# Minibinder replacements against a LysR substrate-binding domain

Target, a LysR substrate-binding domain-containing protein from Actinomycetes: MHDGRADVSVVRHPIDPLGLVVRPLYTEPRVAVLPADHRLAGKEAVALFDLAAEHLLQDPGQVPGWRAVATELRTGRPAVPVFLSVEEKLEHVAAGRGVIFLPLSVMTFYTRPDIAYVPVPDLAPNEVSLAWPADRQVPLAEEFALLAAQ

Starting binder, 85 residues: GIKKFSFTLPSKEEARELIQQIISNELEAAKDKTGSDDFILKLIIRKEKPKKPNHKVISLEFRPFDKNGNLIPELRREFIIEFKN

The site included a target strand running through Ala6, Val8 and Val10, which paired with the binder's second strand, and an adjacent hydrophobic surface formed by Leu140, Phe144 and Leu147. The binder's helix stretched from that surface, past the target's Tyr26 and Arg12, toward its Phe109 and Lys89. All structures and binding changes described here were predicted by a computational model, not observed in experiments.

Each mutant was built on and compared with the parent sequence, meaning the best design up to that point. Replacements always refer to the binder.

## K42R

K42R was predicted to be tolerated, with no gain, and was not kept. Lys42, on the binder's pairing strand, had only grazed the target's Val8 and Ser9. Arginine rested against Ser9 and formed a salt bridge with the target's Asp7, but the added charge pair brought no evident benefit.

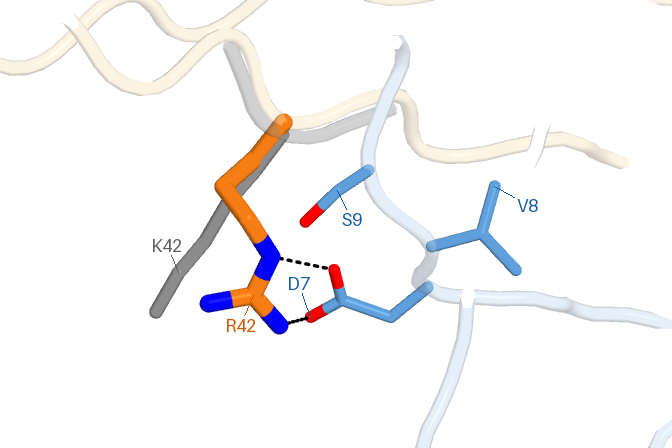
K42R beside target Asp7, Val8 and Ser9, with the old side chain gray, the new one orange and target residues blue. Throughout, dashed lines are the polar contacts of just the one model drawn; the text follows the consensus of the predictions, so the two can differ.

## L18M/L43P

The L18M/L43P mutant scored below the parent sequence and was dropped. Neither side chain at helix position 18 made lasting contact with the target. Pro43 still touched the target's Val8 and Val10 but lost leucine's backbone hydrogen bonding to Val8, and binder Ile45 and Lys47 lost their backbone pairing too. Proline has no amide hydrogen to donate, so a disrupted strand is the likely cause, although the replacements were not tested separately.

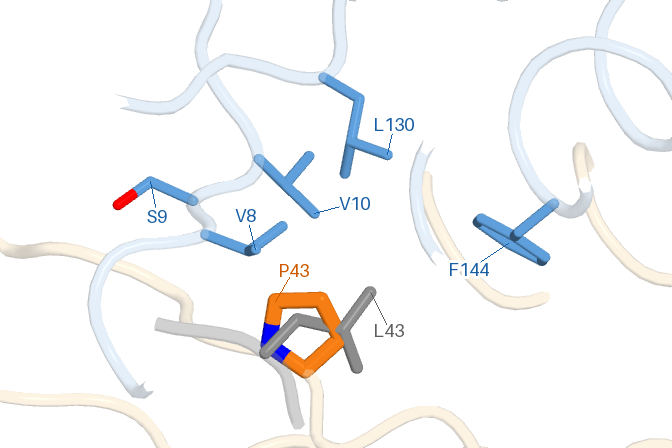
L43P with target Val8, Ser9, Val10, Leu130 and Phe144.

## L43Y

L43Y was expected to hurt binding, and leucine stayed. Tyrosine preserved the backbone pairing with the target's Val8 and the packing against Val10, but its side chain no longer lay against Val8. Binder Leu41 also lost its packing on Val10, and binder Ser24 a hydrogen bond to the target's Tyr26. The larger ring probably fitted poorly and shifted neighboring contacts.

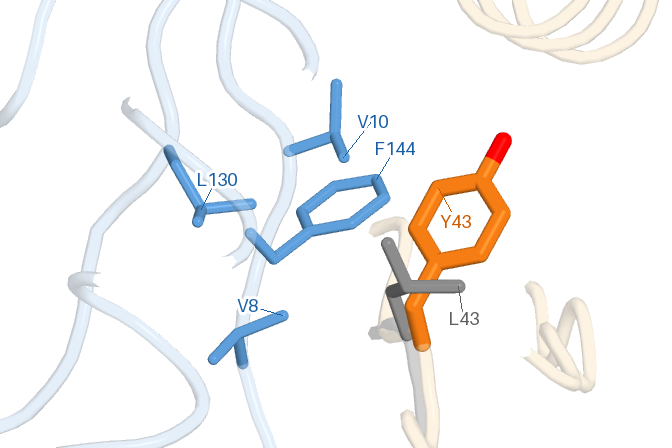
L43Y with target Val8, Val10, Leu130 and Phe144.

## L41V

The predicted effect of L41V was neutral, so the parent sequence stood. The shorter valine gave up leucine's side-chain contact with the target's Val10 while retaining the backbone pairing to it. That packing appeared dispensable at this strand position.

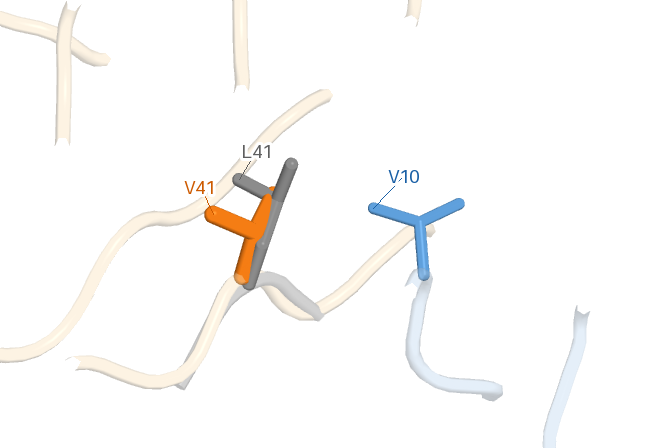
L41V next to target Val10.

## R16K/I44L

R16K/I44L scored level with the parent sequence and was set aside. In the binder's helix, Arg16 had lain along the target's Leu147 to Gln150, whereas lysine touched only Ala148. On the strand, Leu44 kept isoleucine's contact with the target's Arg5 and added Asp7, which also gained a salt bridge to binder Arg63. These changes may have been minor or may have offset each other.

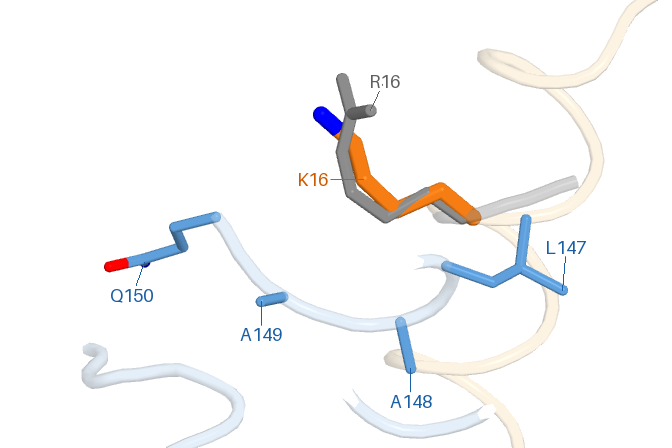
R16K with target Leu147, Ala148, Ala149 and Gln150.

## K47H

By the model, K47H left the binder about as likely to bind, and it was not adopted. Lys47 had paired with the backbone of the target's Gly4, touched Leu140 and formed a salt bridge with Glu143. Histidine packed against Leu140 and Glu143 without either polar interaction, suggesting that this end of the strand had some freedom.

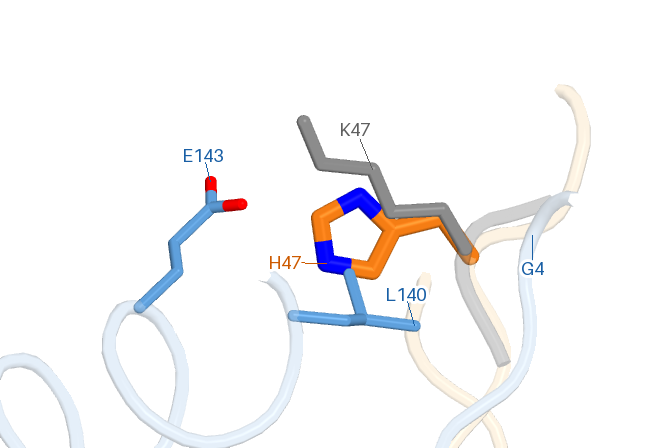
K47H with target Gly4, Leu140 and Glu143.

## S24N/D32E

For S24N/D32E the predicted effect was negative, and both helix replacements were discarded. Ser24 had hydrogen-bonded through its side chain to the target's Tyr26, Glu28, Ser105 and Asn126. Asparagine lost the side-chain bond to Tyr26 but kept the rest. Glu32 preserved aspartate's salt bridge to the target's Lys89 and added contact with Ser85. Crowding of the polar network around position 24 is plausible, but either replacement could have been responsible.

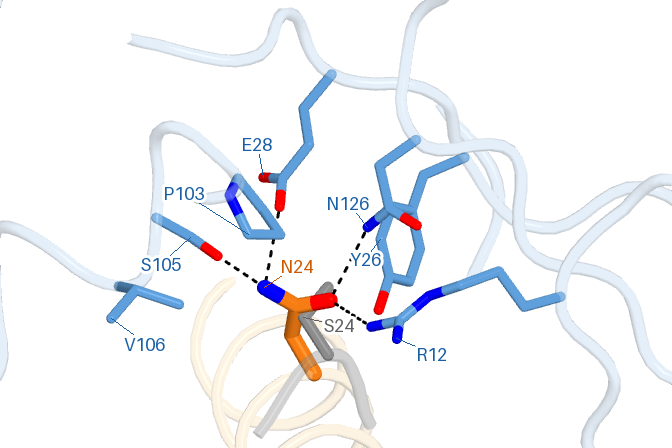
S24N among target Arg12, Tyr26, Glu28, Ser105 and Asn126.

## K12R

K12R made no appreciable difference to predicted binding and was not retained. Near the start of the binder's helix, both residues leaned on the target's Leu147. Each has a long aliphatic stem suited to such a contact.

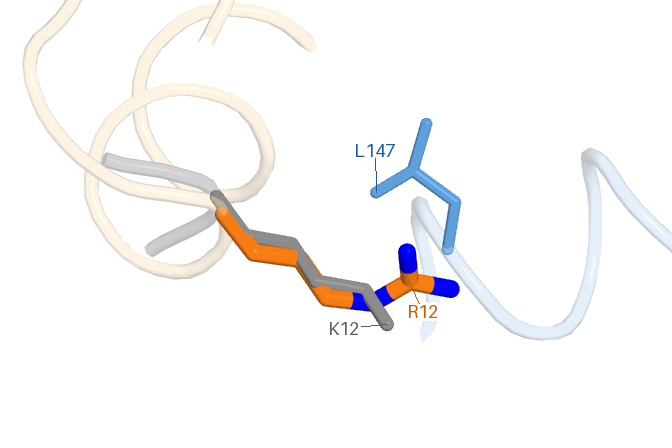
K12R against target Leu147.

## I23L/K31S

The helix mutant I23L/K31S was predicted to be tolerated but did not displace the parent sequence. Leu23 kept isoleucine's contact with the target's Tyr26 and also reached Val10. Ser31 hydrogen-bonded to the target's Gln62, which lysine had simply rested against, and removed a positive charge from beside the target's Arg12 and Arg30. Both changes looked chemically favorable, so the contacts did not explain the flat result.

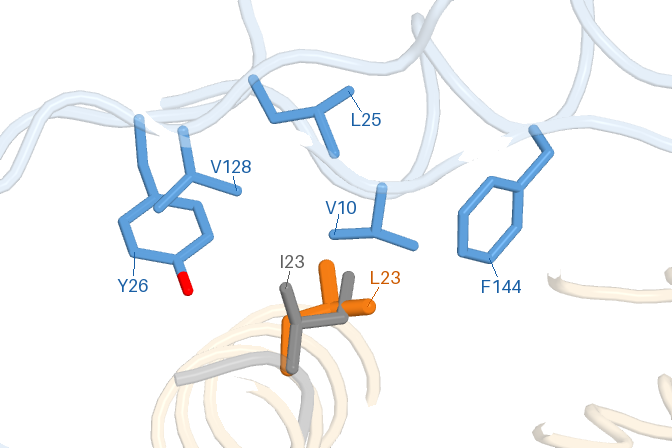
I23L with target Val10, Leu25, Tyr26, Val128 and Phe144.

## S24H

S24H was predicted to be damaging, so serine remained. Histidine hydrogen-bonded to the target's Glu28 and Ser105 and packed against Ser105 and Phe109, but lost serine's side-chain bonds to Tyr26 and Asn126. Binder Gln20 also lost its backbone bond to Tyr26. Together with the asparagine mutant, this suggested that a small hydroxyl fits this polar pocket better than a larger polar group.

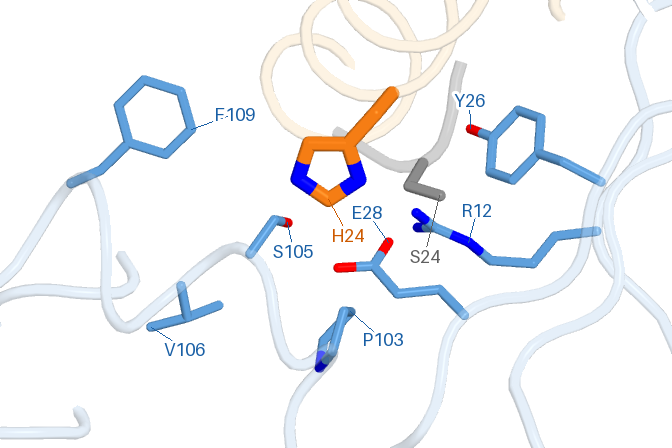
S24H among target Tyr26, Glu28, Ser105 and Phe109.

## L41M/F62I

The model rated L41M/F62I less likely to bind, and the mutant was abandoned. Met41 reproduced leucine's backbone pairing and packing with the target's Val10. On the binder's third strand, Phe62 had just brushed Val10, and isoleucine made no persistent target contact. Binder Gln20 and Ser24 both lost hydrogen bonds to the target's Tyr26. Removing the aromatic ring may have altered how the sheet supported the helix, though a contribution from methionine cannot be excluded.

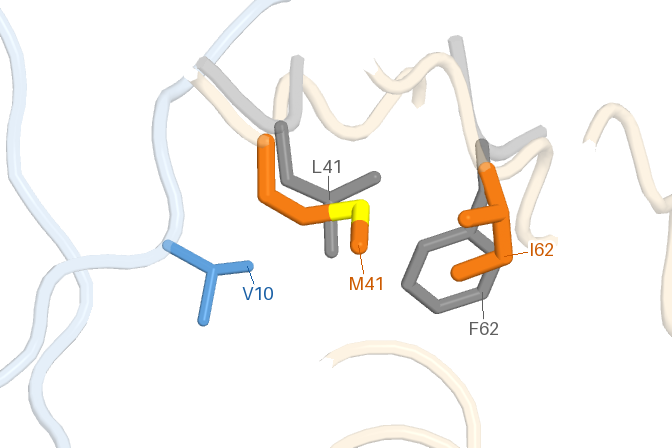
L41M and F62I near target Val10.

## A29E/D32S

A29E/D32S scored above the parent sequence and took its place. Late in the binder's helix, Ala29 had made no stable target contact. Glutamate reached the target's Ser85 and Val86, hydrogen-bonding to the Val86 backbone and to Tyr110. Ser32 exchanged aspartate's salt bridge with the target's Lys89 for a hydrogen bond, and added another to the Leu84 backbone.

Elsewhere, binder Asn25 gained a hydrogen bond to the target's Tyr110, while binder Ile23 and Glu28 gained packing against its Phe144 and Pro103, respectively. A carboxylate suits an available backbone amide and a tyrosine hydroxyl, and the shorter serine may have let the helix settle closer. Neither replacement was tested alone, so the credit belongs to the pair.

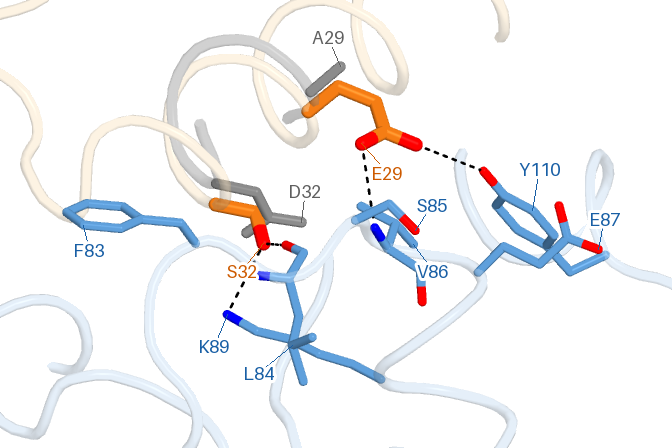
A29E and D32S with target Leu84, Ser85, Val86, Lys89 and Tyr110.

## S36T

S36T had a neutral predicted effect and was left out. Both serine and threonine, in the loop after the binder's helix, only skimmed the target's Gln62. The extra methyl group apparently had little to engage.

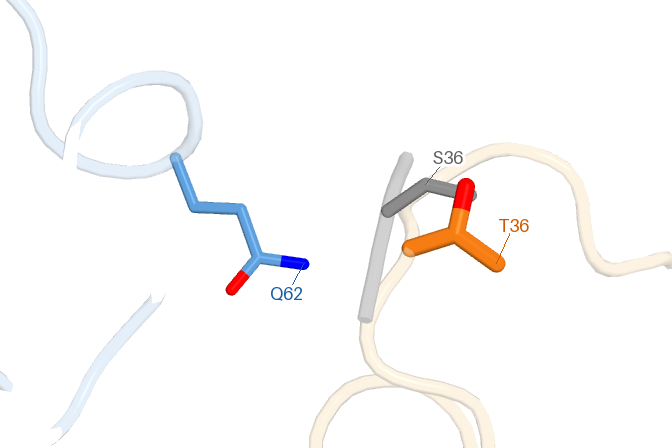
S36T near target Gln62.

## K33W

The K33W mutant scored about the same as the parent sequence and was not pursued. Lys33, at the end of the helix, had touched the target's Phe83 and Ser85 and hydrogen-bonded to the Phe83 backbone. Tryptophan kept only the packing against Phe83, so an aromatic contact seemed to offer no advantage here.

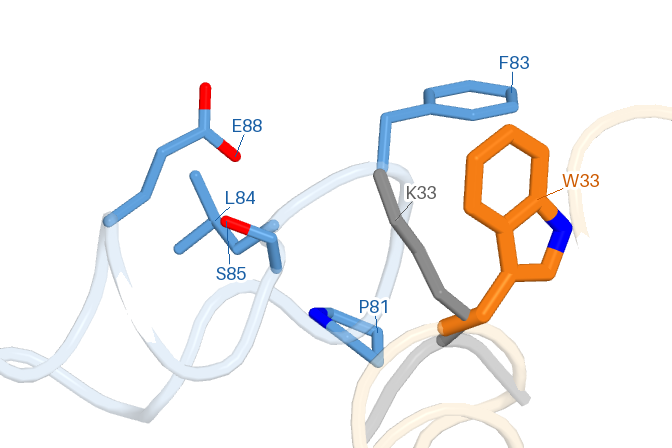
K33W with target Phe83, Leu84 and Ser85.

## Q21A

Q21A was predicted to be advantageous and joined A29E/D32S in the parent sequence. In the middle of the binder's helix, Gln21 had packed against the target's Thr108 and Phe109 and hydrogen-bonded to Thr108. Alanine gave up Thr108 and sat against Ser105 and Phe109, while binder Glu28 lost contact with the target's Val106. A methyl group may fit this surface more closely than a long, flexible amide. Alanine's preference for helices could also have contributed.

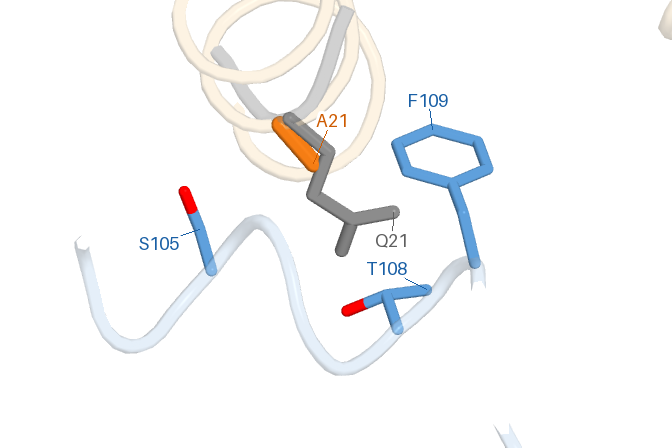
Q21A with target Ser105, Thr108 and Phe109.

## K33Y/D37N

K33Y/D37N was expected neither to help nor to hurt, and the parent sequence was kept. By this stage Lys33 made only glancing contact with the target's Phe83 to Ser85, and tyrosine was similarly distant. Binder Asp37 no longer had its original salt bridge to the target's Arg12; like the asparagine replacing it, it hardly reached Gln62. Both positions appeared peripheral, and binder Leu27 lost a backbone hydrogen bond to that arginine without evident net cost.

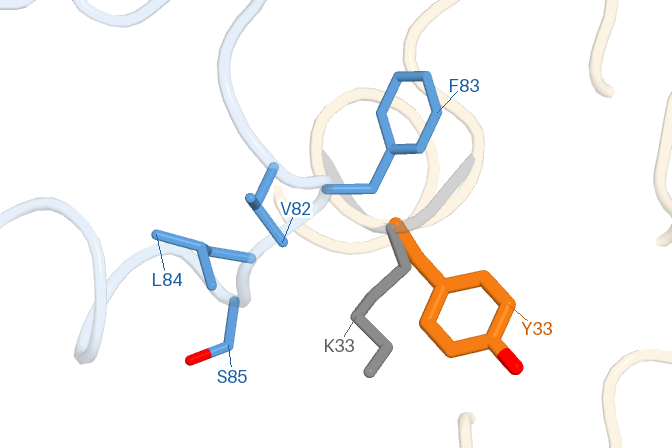
K33Y near target Val82, Phe83, Leu84 and Ser85.

## K31A/K42R

For K31A/K42R the model predicted little change, and neither replacement was carried forward. Ala31 removed the positive charge near the target's Arg12 and Arg30, along with most of the contact with Gln62. Arg42 again formed a salt bridge with the target's Asp7, and also hydrogen-bonded to the Val8 backbone. However, binder Leu41 and Leu43 lost packing against the target's Val10 and Val8, respectively, which may have offset any gain.

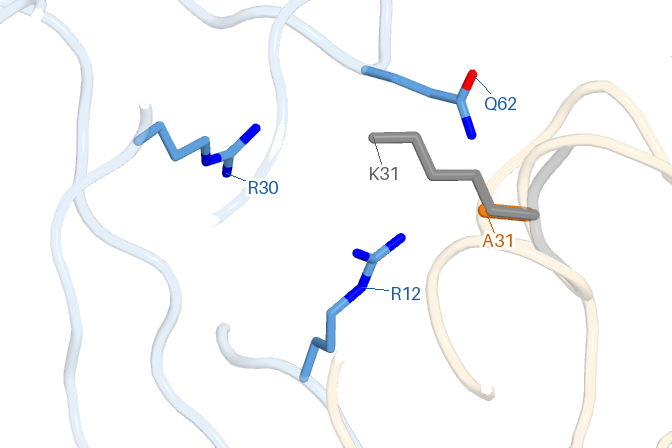
K31A with target Arg12, Arg30 and Gln62.

## Final design

The best design carried Q21A, A29E and D32S. It scored above the starting binder, and the model was confident in its predicted interface.

Final sequence: GIKKFSFTLPSKEEARELIQAIISNELEEAKSKTGSDDFILKLIIRKEKPKKPNHKVISLEFRPFDKNGNLIPELRREFIIEFKN

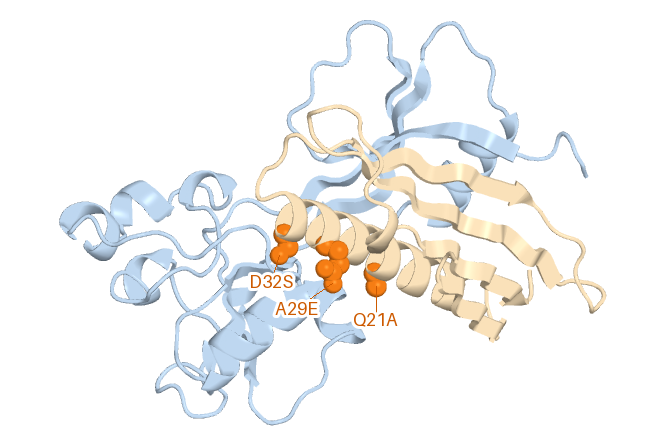
The final complex, with the target pale blue, the binder pale orange and side chains that differ from the start shown as orange spheres.

## What the target wants from a binder

The predictions favored a binder strand paired through positions 41, 43 and 45 with the target's Val10, Val8 and Ala6. Leucine suited position 43 better than tyrosine, and the mutant with proline there also did worse. Hydrophobic binder residues Ile19, Ile23, Ile45, Ile58, Leu60 and Phe83 covered the target's Phe144 and Leu147 patch, although most were never varied.

Along the helix, the model preferred alanine at 21 against the target's Phe109, a small serine at 24 in the polar pocket by Tyr26, and Glu29 with Ser32 to hydrogen-bond to the region of Leu84, Val86, Lys89 and Tyr110. Binder Glu28, also never varied, complemented the target's Arg12 and Arg30.

The predictions argued against larger residues at 24, proline or a bulky ring at 43, and the L41M/F62I combination. Every mutant that lost the side-chain bond from binder Ser24 to target Tyr26 scored lower. Mutants that added a salt bridge at 42, removed the charge at 31 or placed an aromatic ring at 33 brought no predicted gain.